A tryptophan at the end of a short, alanine-rich helix is the landmark of this site on HigB, an endoribonuclease from Pseudomonadota. The binder is a nanobody, numbered sequentially along its chain, as is the target. All structures and outcomes here are computed, with each edit judged by a model's assessment of the predicted interface and nothing measured.

Target: MAAAGGAQSPVNIAIRIAFMYTIRMIKSFRHKGLERFFLTGSKAGITAAHAEKLQIRLTALHAATGPGDMNAAAWKLHPLTGQTPKKQDVEGHWSIWVTGNWRLTFFFEGTDAVLVDYQDYH

Starting nanobody: QVQLVESGGGLVQAGGSLRLSCAASGFTSSPFFSAWYRQAPGKEREWVAAIFSRSGSTKYADSVKGRFTISRDNAKNTVYLQMNSLKPEDTAVYYCYVASSSDYWGQGTQVTVSA

This is the structural model for those sequences.
């Protein structure tokens, strides 16, 4: 993230590389609108009424080191198998309840959450 | 009935420190996630820090990392936020959130940091 007016130096490049390797976060999303919401706060790609609950659950997922950290009773954590109605593979993924029939789903690669998705499980 | 009550806010000079507390009453034992959020006037509420009660794992927003420390006393059902090296930009209402049998929010405590 070099700033305008400053030349990139070997030190700044090394700092950016080290930062990349030591920062762990949600690594990927299946849901583009949810990704935009997580990264920018934009509600354009999600149901705006769900934003508060999604922010909370995404914050927890961002801080979690495994599915056990998502096991608050209010969130009704459970494992998934097979495919969603939209034919997305969710074998080995986990689900938490958000509101109504809506679920936030994710997979853990070690301590990182990947393939985060948000769907109405009507 | 569960209630969350924040305390410890106030007026402090830049560079000073405050310790916020979030005391839970009526709380039953269950695995949960605790966090502090803050909201400055005219801005969206933003996450500050989080702690998982069972693992003790913590995470911080970049804007407060190194200055704020979240902790929890499970015996007292209380979550703390130690805020050091405070800046005027930290001025906000600070809200406690707990996930347990339901999503619980406190009513907030005002922190004002003067230059």
């Amino acid at each position: 993230m070099a700033a305008a007016g400053g030349a990139q130096s070997p030190v700044n490049i090394a700092i950016r590389i080290a930062f990349m390797y030591t920062i762990r976060m949600i690594k990927s999303f299946r849901h583009k609108g949810l990704e935009r919401f997580f990264l920018t706060g934009s509600k354009a790609g999600i149901t705006a009424a769900h934003a508060e609950k999604l922010q909370i659950r995404l914050t927890a997922l961002h801080a979690a080191t495994g599915p056990g950290d998502m096991n608050a009773a209010a969130w009704k954590l459970h494992p998934l198998t097979g495919q969603t109605p939209k034919k997305q593979d969710v074998e080995g993924h986990w689900s938490i309840w958000v509101t109504g029939n809506w679920r936030l789903t994710f997979f853990f690669e070690g301590t990182d959450a990947v393939l985060v998705d948000y769907q109405d499980y009507h | 009935q569960v209630q969350l009550v924040e305390s410890g806010g106030g007026l402090v000079q830049a560079g000073g420190s405050l310790r916020l507390s979030c005391a839970a009453s009526g709380f039953t034992s269950s695995p949960f996630f605790s966090a502090w959020y803050r909201q400055a006037p005219g801005k969206e509420r933003e996450w500050v820090a989080a702690i998982f009660s069972r693992s003790g794992s913590t995470k911080y927003a970049d804007s407060v990392k190194g200055r704020f420390t979240i902790s929890r006393d499970n015996a007292k059902n209380t979550v703390y936020l130690q805020m050091n090296s405070l800046k005027p930009e930290d001025t906000a209402v600070y809200y406690c959130y707990v996930a347990s049998s339901s999503d619980y929010w406190g009513q907030g405590t005002q922190v004002t940091v003067s230059a």

At the start, binder F33 (CDR1) and A99 (CDR3) rest against that tryptophan, target W75. Binder framework residues Y37, W47 and W105 lie along the helix bearing target I56 and T59. Each variant is built on the best design so far and compared with it.

## Variant 1

Problem: What does S101M do in CDR3?

Solution: It is predicted to be tolerated. Serine grazes target A73 and A74, while methionine settles against A73. Binder F33 loses touch with target T59, and binder R45 loses its backbone hydrogen bond to target Q55. With no net gain, the starting design stays.

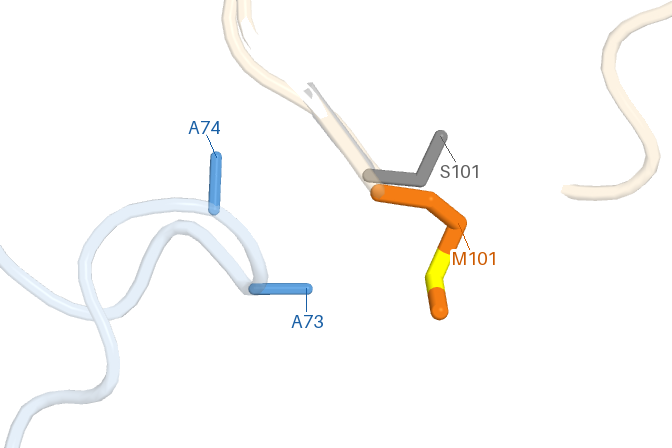
S101M beside target A73 and A74, with the old side chain gray, the new one orange and target residues blue. These views use one predicted model apiece and draw its polar contacts as dashes; the discussion ignores those that don't recur across predictions.

## Variant 2

Problem: How does S57D fare in CDR2?

Solution: The edit is predicted to be damaging. Serine only brushes target A63 and T65. Aspartate forms a salt bridge with target R24 but also approaches target D69, and that repulsion may outweigh the gain. Binder F33, Y37 and R45 also lose contacts.

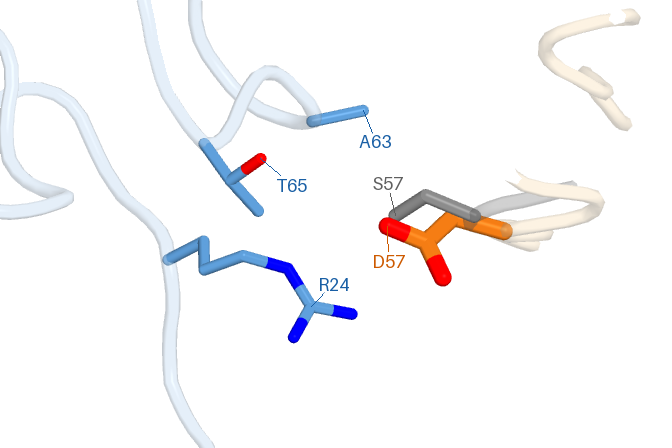
S57D with target R24, A63 and T65.

## Variant 3

Problem: What follows from F32L/F33W/S100F, in CDR1 and CDR3?

Solution: Severe damage is predicted. Binder L32 trades a slight contact with target A72 for packing on D69 and N71, and binder W33 keeps phenylalanine's partners, target T59, A60 and W75. Binder S100 bonds backbone to backbone with target A73 and A74, but F100 holds only A74. Contacts with target Q55 and H62 also go, and no single edit can be blamed.

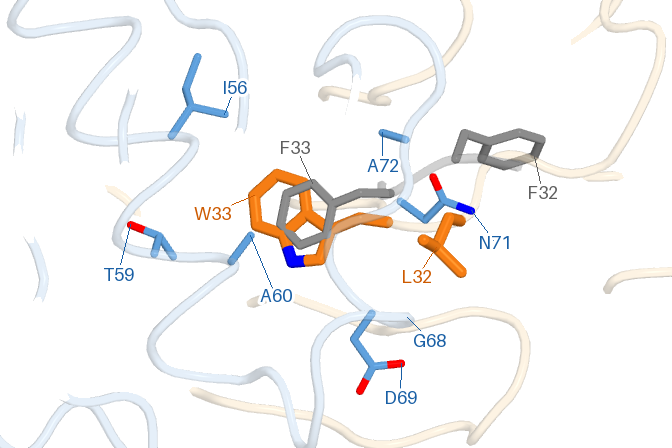
F33W and F32L with target T59, A60, D69, N71 and A72.

## Variant 4

Problem: What happens with S55G/Y97K/S100P, in CDR2 and CDR3?

Solution: This is predicted to be highly damaging, and the model cannot place the binder reliably. Binder S55 had barely reached target D69, whereas binder Y97 had covered target I56. Lysine brings charge to that hydrophobic spot, and proline lacks a backbone NH to offer target A73 or A74. Either could contribute.

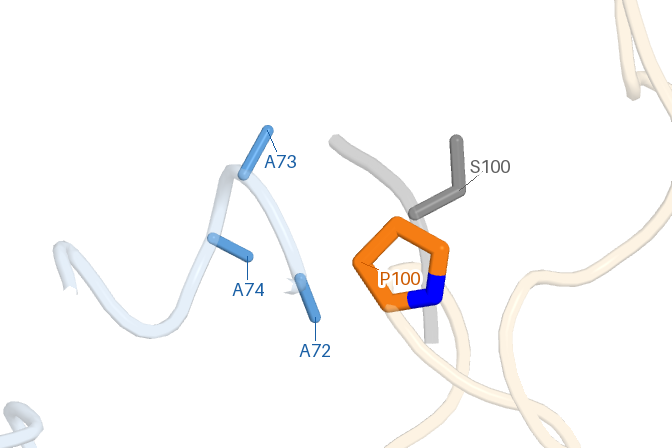
S100P with target A72, A73 and A74.

## Variant 5

Problem: What about P31L/S101F/D103W, in CDR1 and CDR3?

Solution: The combination is predicted to be very damaging, leaving the pose uncertain. Binder P31 and S101 had little or no contact, but binder D103 had a salt bridge with target R57 and a hydrogen bond to target W75. Tryptophan cannot replace that charge, which may explain part of the loss.

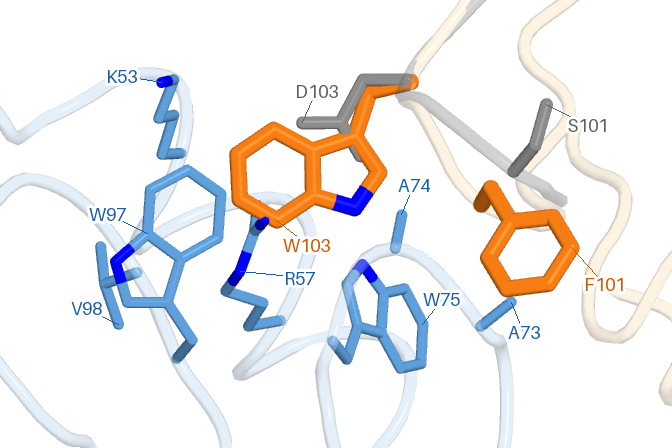
D103W and S101F laid onto the earlier design's pose, with target R57, A73, A74 and W75.

## Variant 6

Problem: How does CDR3 respond to S100W alone?

Solution: Tryptophan is predicted to be tolerated, though it is not kept. The backbone bond to target A74 survives, while the one to A73 goes, along with a few contacts elsewhere. This position appears to work through its backbone, leaving room for a large side chain.

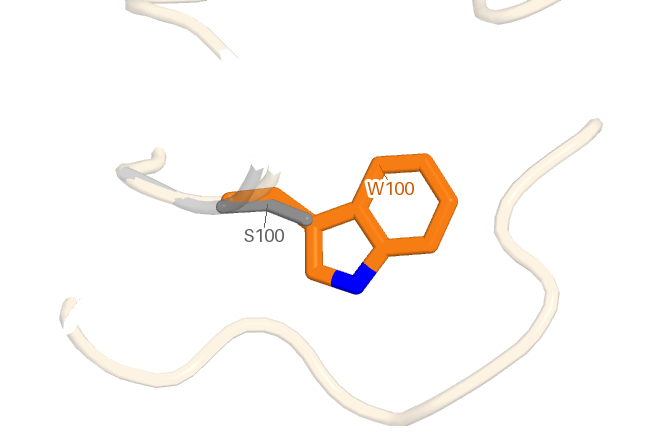
S100W, with no target residue close enough to be drawn.

## Variant 7

Problem: What comes of S55E/K59Q/S100R, in CDR2 and CDR3?

Solution: The set is predicted to be strongly damaging. Binder E55 loses serine's faint contact with target D69, a like charge. Binder K59 hydrogen-bonds to the backbone of target R24 and lies against H62 and A63, but glutamine keeps only A63. Binder R100 bonds only to target A74, as the tolerated tryptophan did, so suspicion leans toward CDR2.

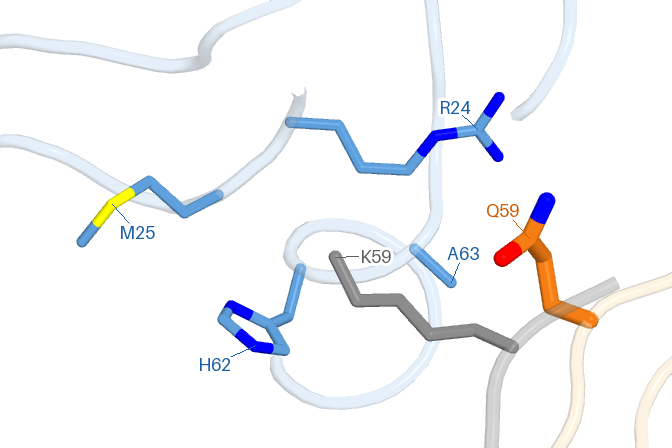
K59Q with target R24, H62 and A63.

## Variant 8

Problem: What is the effect of F52S/S101D/S102G, in CDR2 and CDR3?

Solution: It is predicted to be advantageous, and all three edits carry forward. Binder F52 spans target A60, A63, A64 and D69, while serine touches only D69. However, binder R54 now meets target G68, and binder S55 gains two hydrogen bonds to target D69, although binder Y37 and R45 release target Q55. The CDR3 pair still barely reaches the target. Removing the ring may let CDR2 settle closer, but that edit is not isolated.

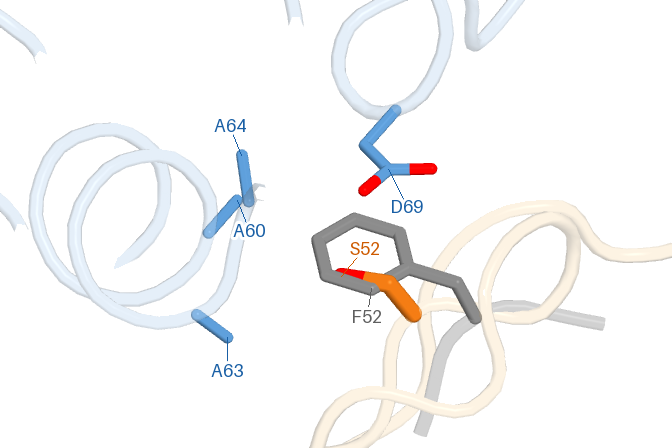
F52S with target A60, A63, A64 and D69.

## Variant 9

Problem: How does F33L/S55Y/D101N, one edit per CDR, turn out?

Solution: Heavy damage is predicted, with no dependable pose. The edits remove the ring that sat on target T59, A60 and W75 and the small hydroxyl residue bonded to target D69. Both are likelier causes than the change at binder D101, which hardly touched the target.

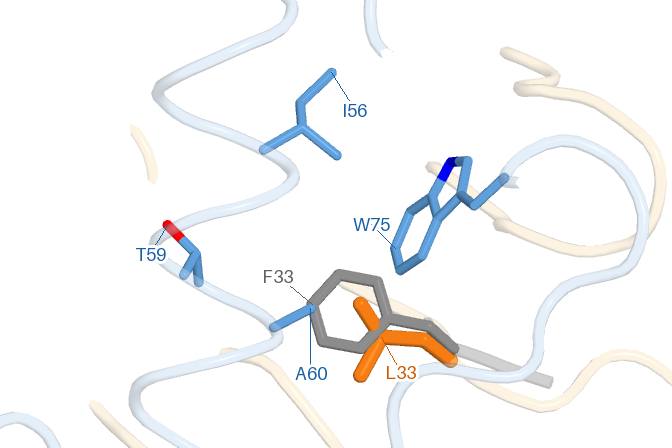
F33L laid onto the earlier design's pose, with target I56, T59, A60 and W75.

## Variant 10

Problem: What does F32V do in CDR1?

Solution: Valine is predicted to be advantageous and joins the best design so far. It lies against target D69, N71 and A72, as phenylalanine had come to do, while binder Y37 gains packing and a hydrogen bond with target Q55. The compact side chain may let the whole binder seat better.

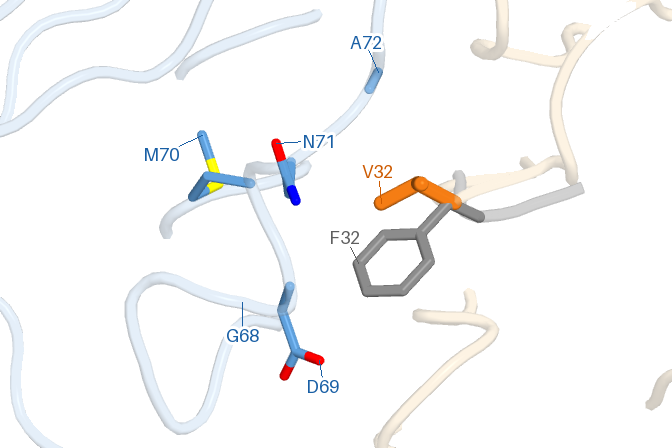
F32V with target D69, N71 and A72.

## Variant 11

Problem: What results from R54N/Y97R/D103N, in CDR2 and CDR3?

Solution: These edits are predicted to be severely damaging, and no trustworthy pose emerges. Neutral asparagines cannot reproduce the salt bridges from binder R54 to target D69 and from binder D103 to target R57. Arginine also replaces the ring over hydrophobic target I56. Their separate costs are unknown.

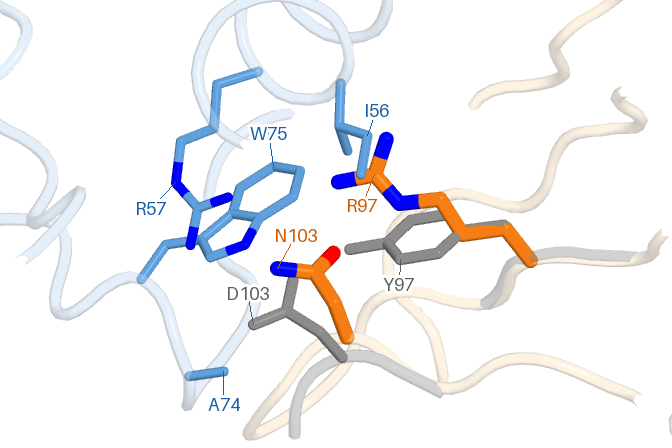
Y97R and D103N laid onto the earlier design's pose, with target I56, R57 and W75.

## Variant 12

Problem: How does S30P/S53L/D103E, one edit per CDR, compare?

Solution: The trio is predicted to be advantageous and is carried forward. Binder positions 30 and 53 make no steady contact before or after. Binder E103 keeps the salt bridge with target R57 but drops the hydrogen bond to W75. Binder S52 gains a bond to the backbone of target A63, while binder S55 loses its backbone bond to target D69. These contacts do not clearly explain the gain.

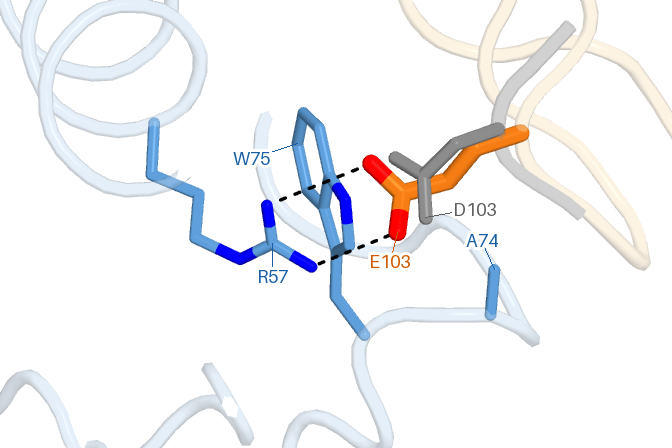
D103E with target R57, A74 and W75.

## Variant 13

Problem: What if D101S restores the original CDR3 serine?

Solution: The reversal is predicted to be tolerated, and D101 stays. Both residues merely skim target A73 and A74, suggesting that the charge matters little. New links from binder R45 to target E52 and binder R54 to target G68 bring no net benefit.

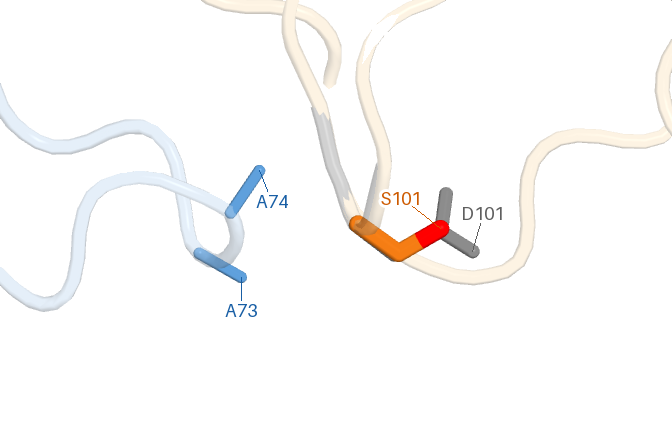
D101S with target A73 and A74.

## Variant 14

Problem: What do F33L/S57T/G102A do across the three CDRs?

Solution: Together they are predicted to be very damaging. Binder L33 keeps target A60 and W75 but misses T59. Binder S57 by now hydrogen-bonds to target R24 and the backbone of A63, whereas threonine only leans on A63. Binder A102, like glycine, grazes target A74. Binder S52 and S55 lose their bonds too, suggesting that CDR2 needs a precise fit.

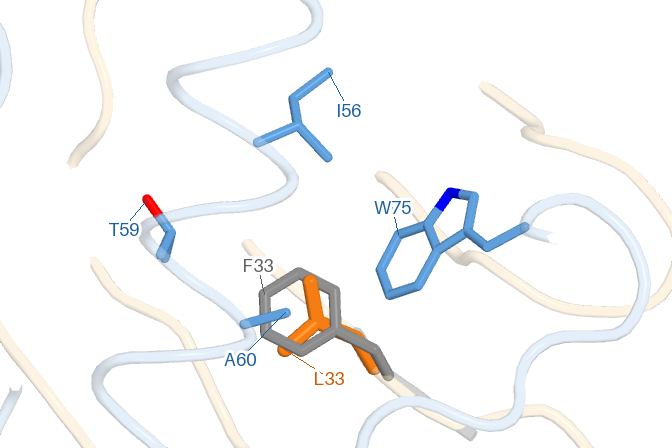
F33L with target I56, T59, A60 and W75.

## Variant 15

Problem: Where does F33P/S55N/S57K, in CDR1 and CDR2, lead?

Solution: It is predicted to be highly damaging. Proline gives up target T59, A60 and W75 for a glancing contact with A72. Binder N55 and K57 barely reach the target, losing the serines' hydrogen bonds to target D69, R24 and A63. Hydrophobic and polar contacts vanish together, so their shares are unclear.

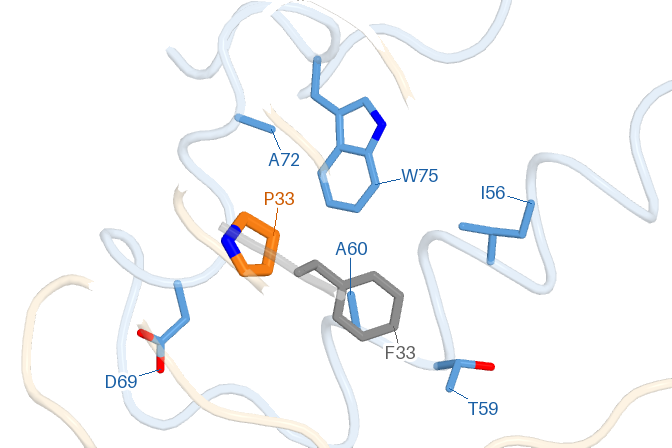
F33P with target T59, A60, A72 and W75.

## Variant 16

Problem: What does S52K alone do in CDR2?

Solution: Lysine is predicted to be severely damaging. It keeps serine's bond to target A63, adds packing on A63 and A64, and forms a salt bridge with target D69. Yet binder V32 and S55 lose target D69, and binder S57 loses its bond to target R24. The long side chain probably displaces its neighbours, consistent with the earlier gain when phenylalanine gave way to serine.

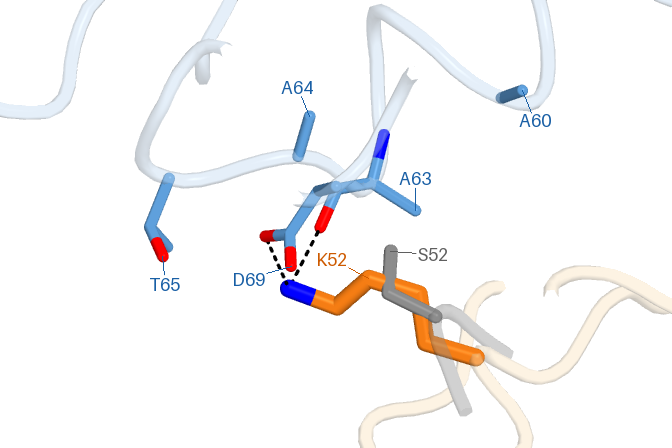
S52K with target A63, A64 and D69.

## Variant 17

Problem: How does F33L/R54Q/K59L fare in CDR1 and CDR2?

Solution: The prediction is for major damage. Binder L33 again misses target T59, and binder Q54 touches target D69 where arginine touched G68. Binder L59 packs against target T59, H62 and A63 and removes a like charge near target R24, but cannot hydrogen-bond to its backbone. Binder S52 and S55 also lose their bonds, and new contacts elsewhere evidently do not compensate.

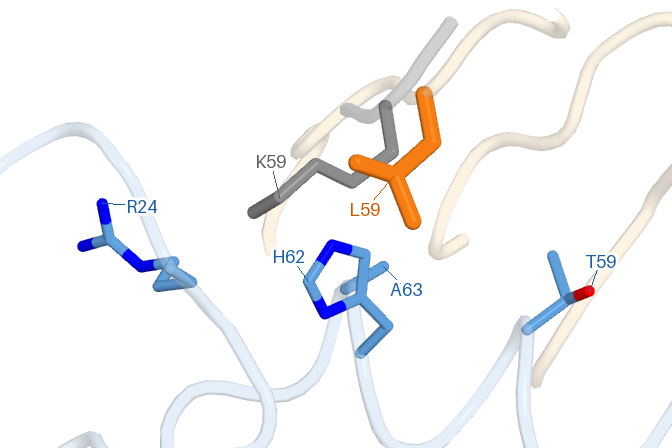
K59L with target R24, T59, H62 and A63.

## Variant 18

Problem: What follows from S57Y/K59P/Y97M, in CDR2 and CDR3?

Solution: This is predicted to be strongly damaging. Binder Y57 still touches target A63, binder P59 target H62 and A63, and binder M97 target I56. However, the hydrogen bonds from binder positions 52, 57 and 59 to target R24 and A63 are all gone. Packing alone seems a poor substitute.

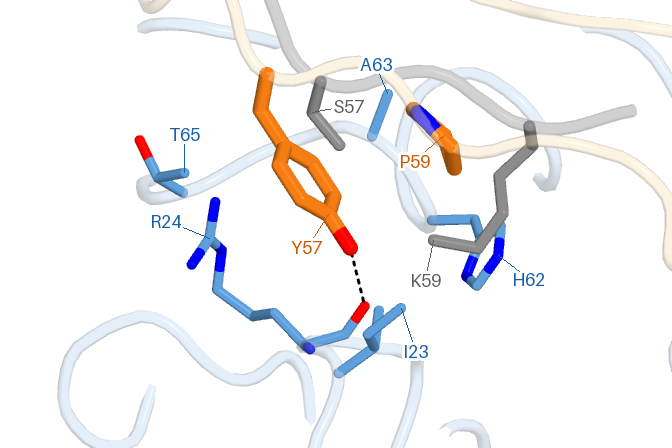
K59P and S57Y with target R24, H62, A63 and T65.

## Variant 19

Problem: What is the effect of V32E/S100G/D101V, in CDR1 and CDR3?

Solution: It is predicted to be damaging. Binder E32 keeps target N71 and A72 but leaves D69, possibly through charge repulsion. Binder G100 retains both backbone bonds, and binder V101 remains peripheral. Hydrogen bonds from binder Y37 to target Q55 and binder S52 to target A63 disappear. Glutamate is a plausible but unproven cause.

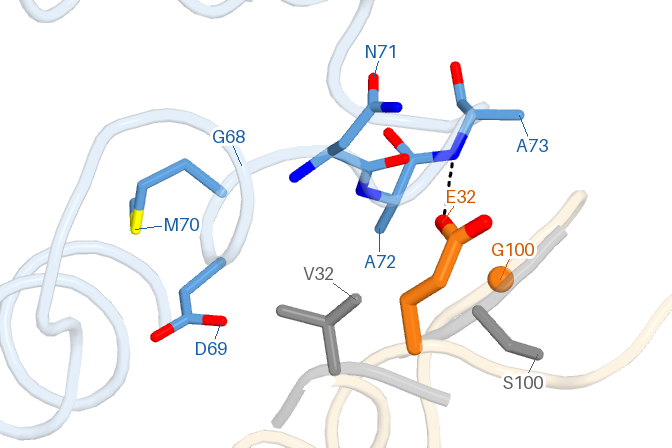
V32E and S100G with target D69, N71, A72 and A73.

## What the predictions favor

The overall best is variant 12, which carries S30P/F32V/F52S/S53L/S101D/S102G/D103E. It is predicted to be far better than the start, with a confidently modelled interface.

Final nanobody: QVQLVESGGGLVQAGGSLRLSCAASGFTSPPVFSAWYRQAPGKEREWVAAISLRSGSTKYADSVKGRFTISRDNAKNTVYLQMNSLKPEDTAVYYCYVASDGEYWGQGTQVTVSA

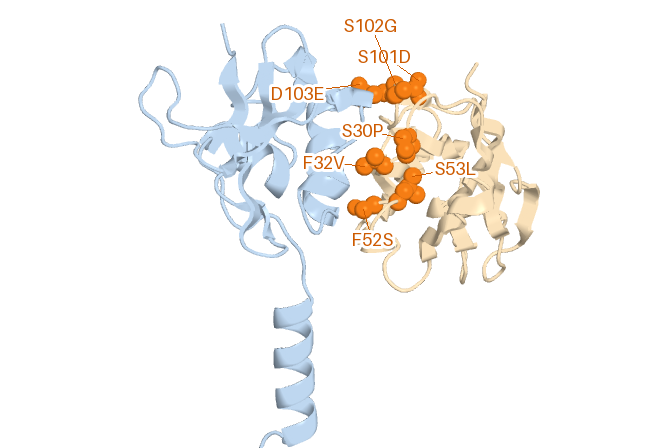
The final complex, with the target pale blue, the binder pale orange and side chains that differ from the start as orange spheres.

The predictions favor an aromatic face on the target's helices: binder F33 over target T59, A60 and W75, binder Y97 and W105 on target I56, and binder Y37 and W47 at target Q55 and T59. In CDR3, they favor an acid at binder 103 facing target R57 and a backbone at binder 100 able to bond with target A74. Binder 101 appears permissive.

Around target A63 and D69, they favor small side chains: valine at binder 32 and hydrogen-bonding serines at binder 52, 55 and 57, with binder K59 reaching the backbone of target R24.

The clearest things to avoid are lysine at binder 52 and aspartate at binder 57, each predicted to be damaging despite a new salt bridge. On weaker evidence from combined edits, the predictions also disfavor replacing binder F33 or K59, a positive charge at binder 97, proline at binder 100 and losing the acid at binder 103.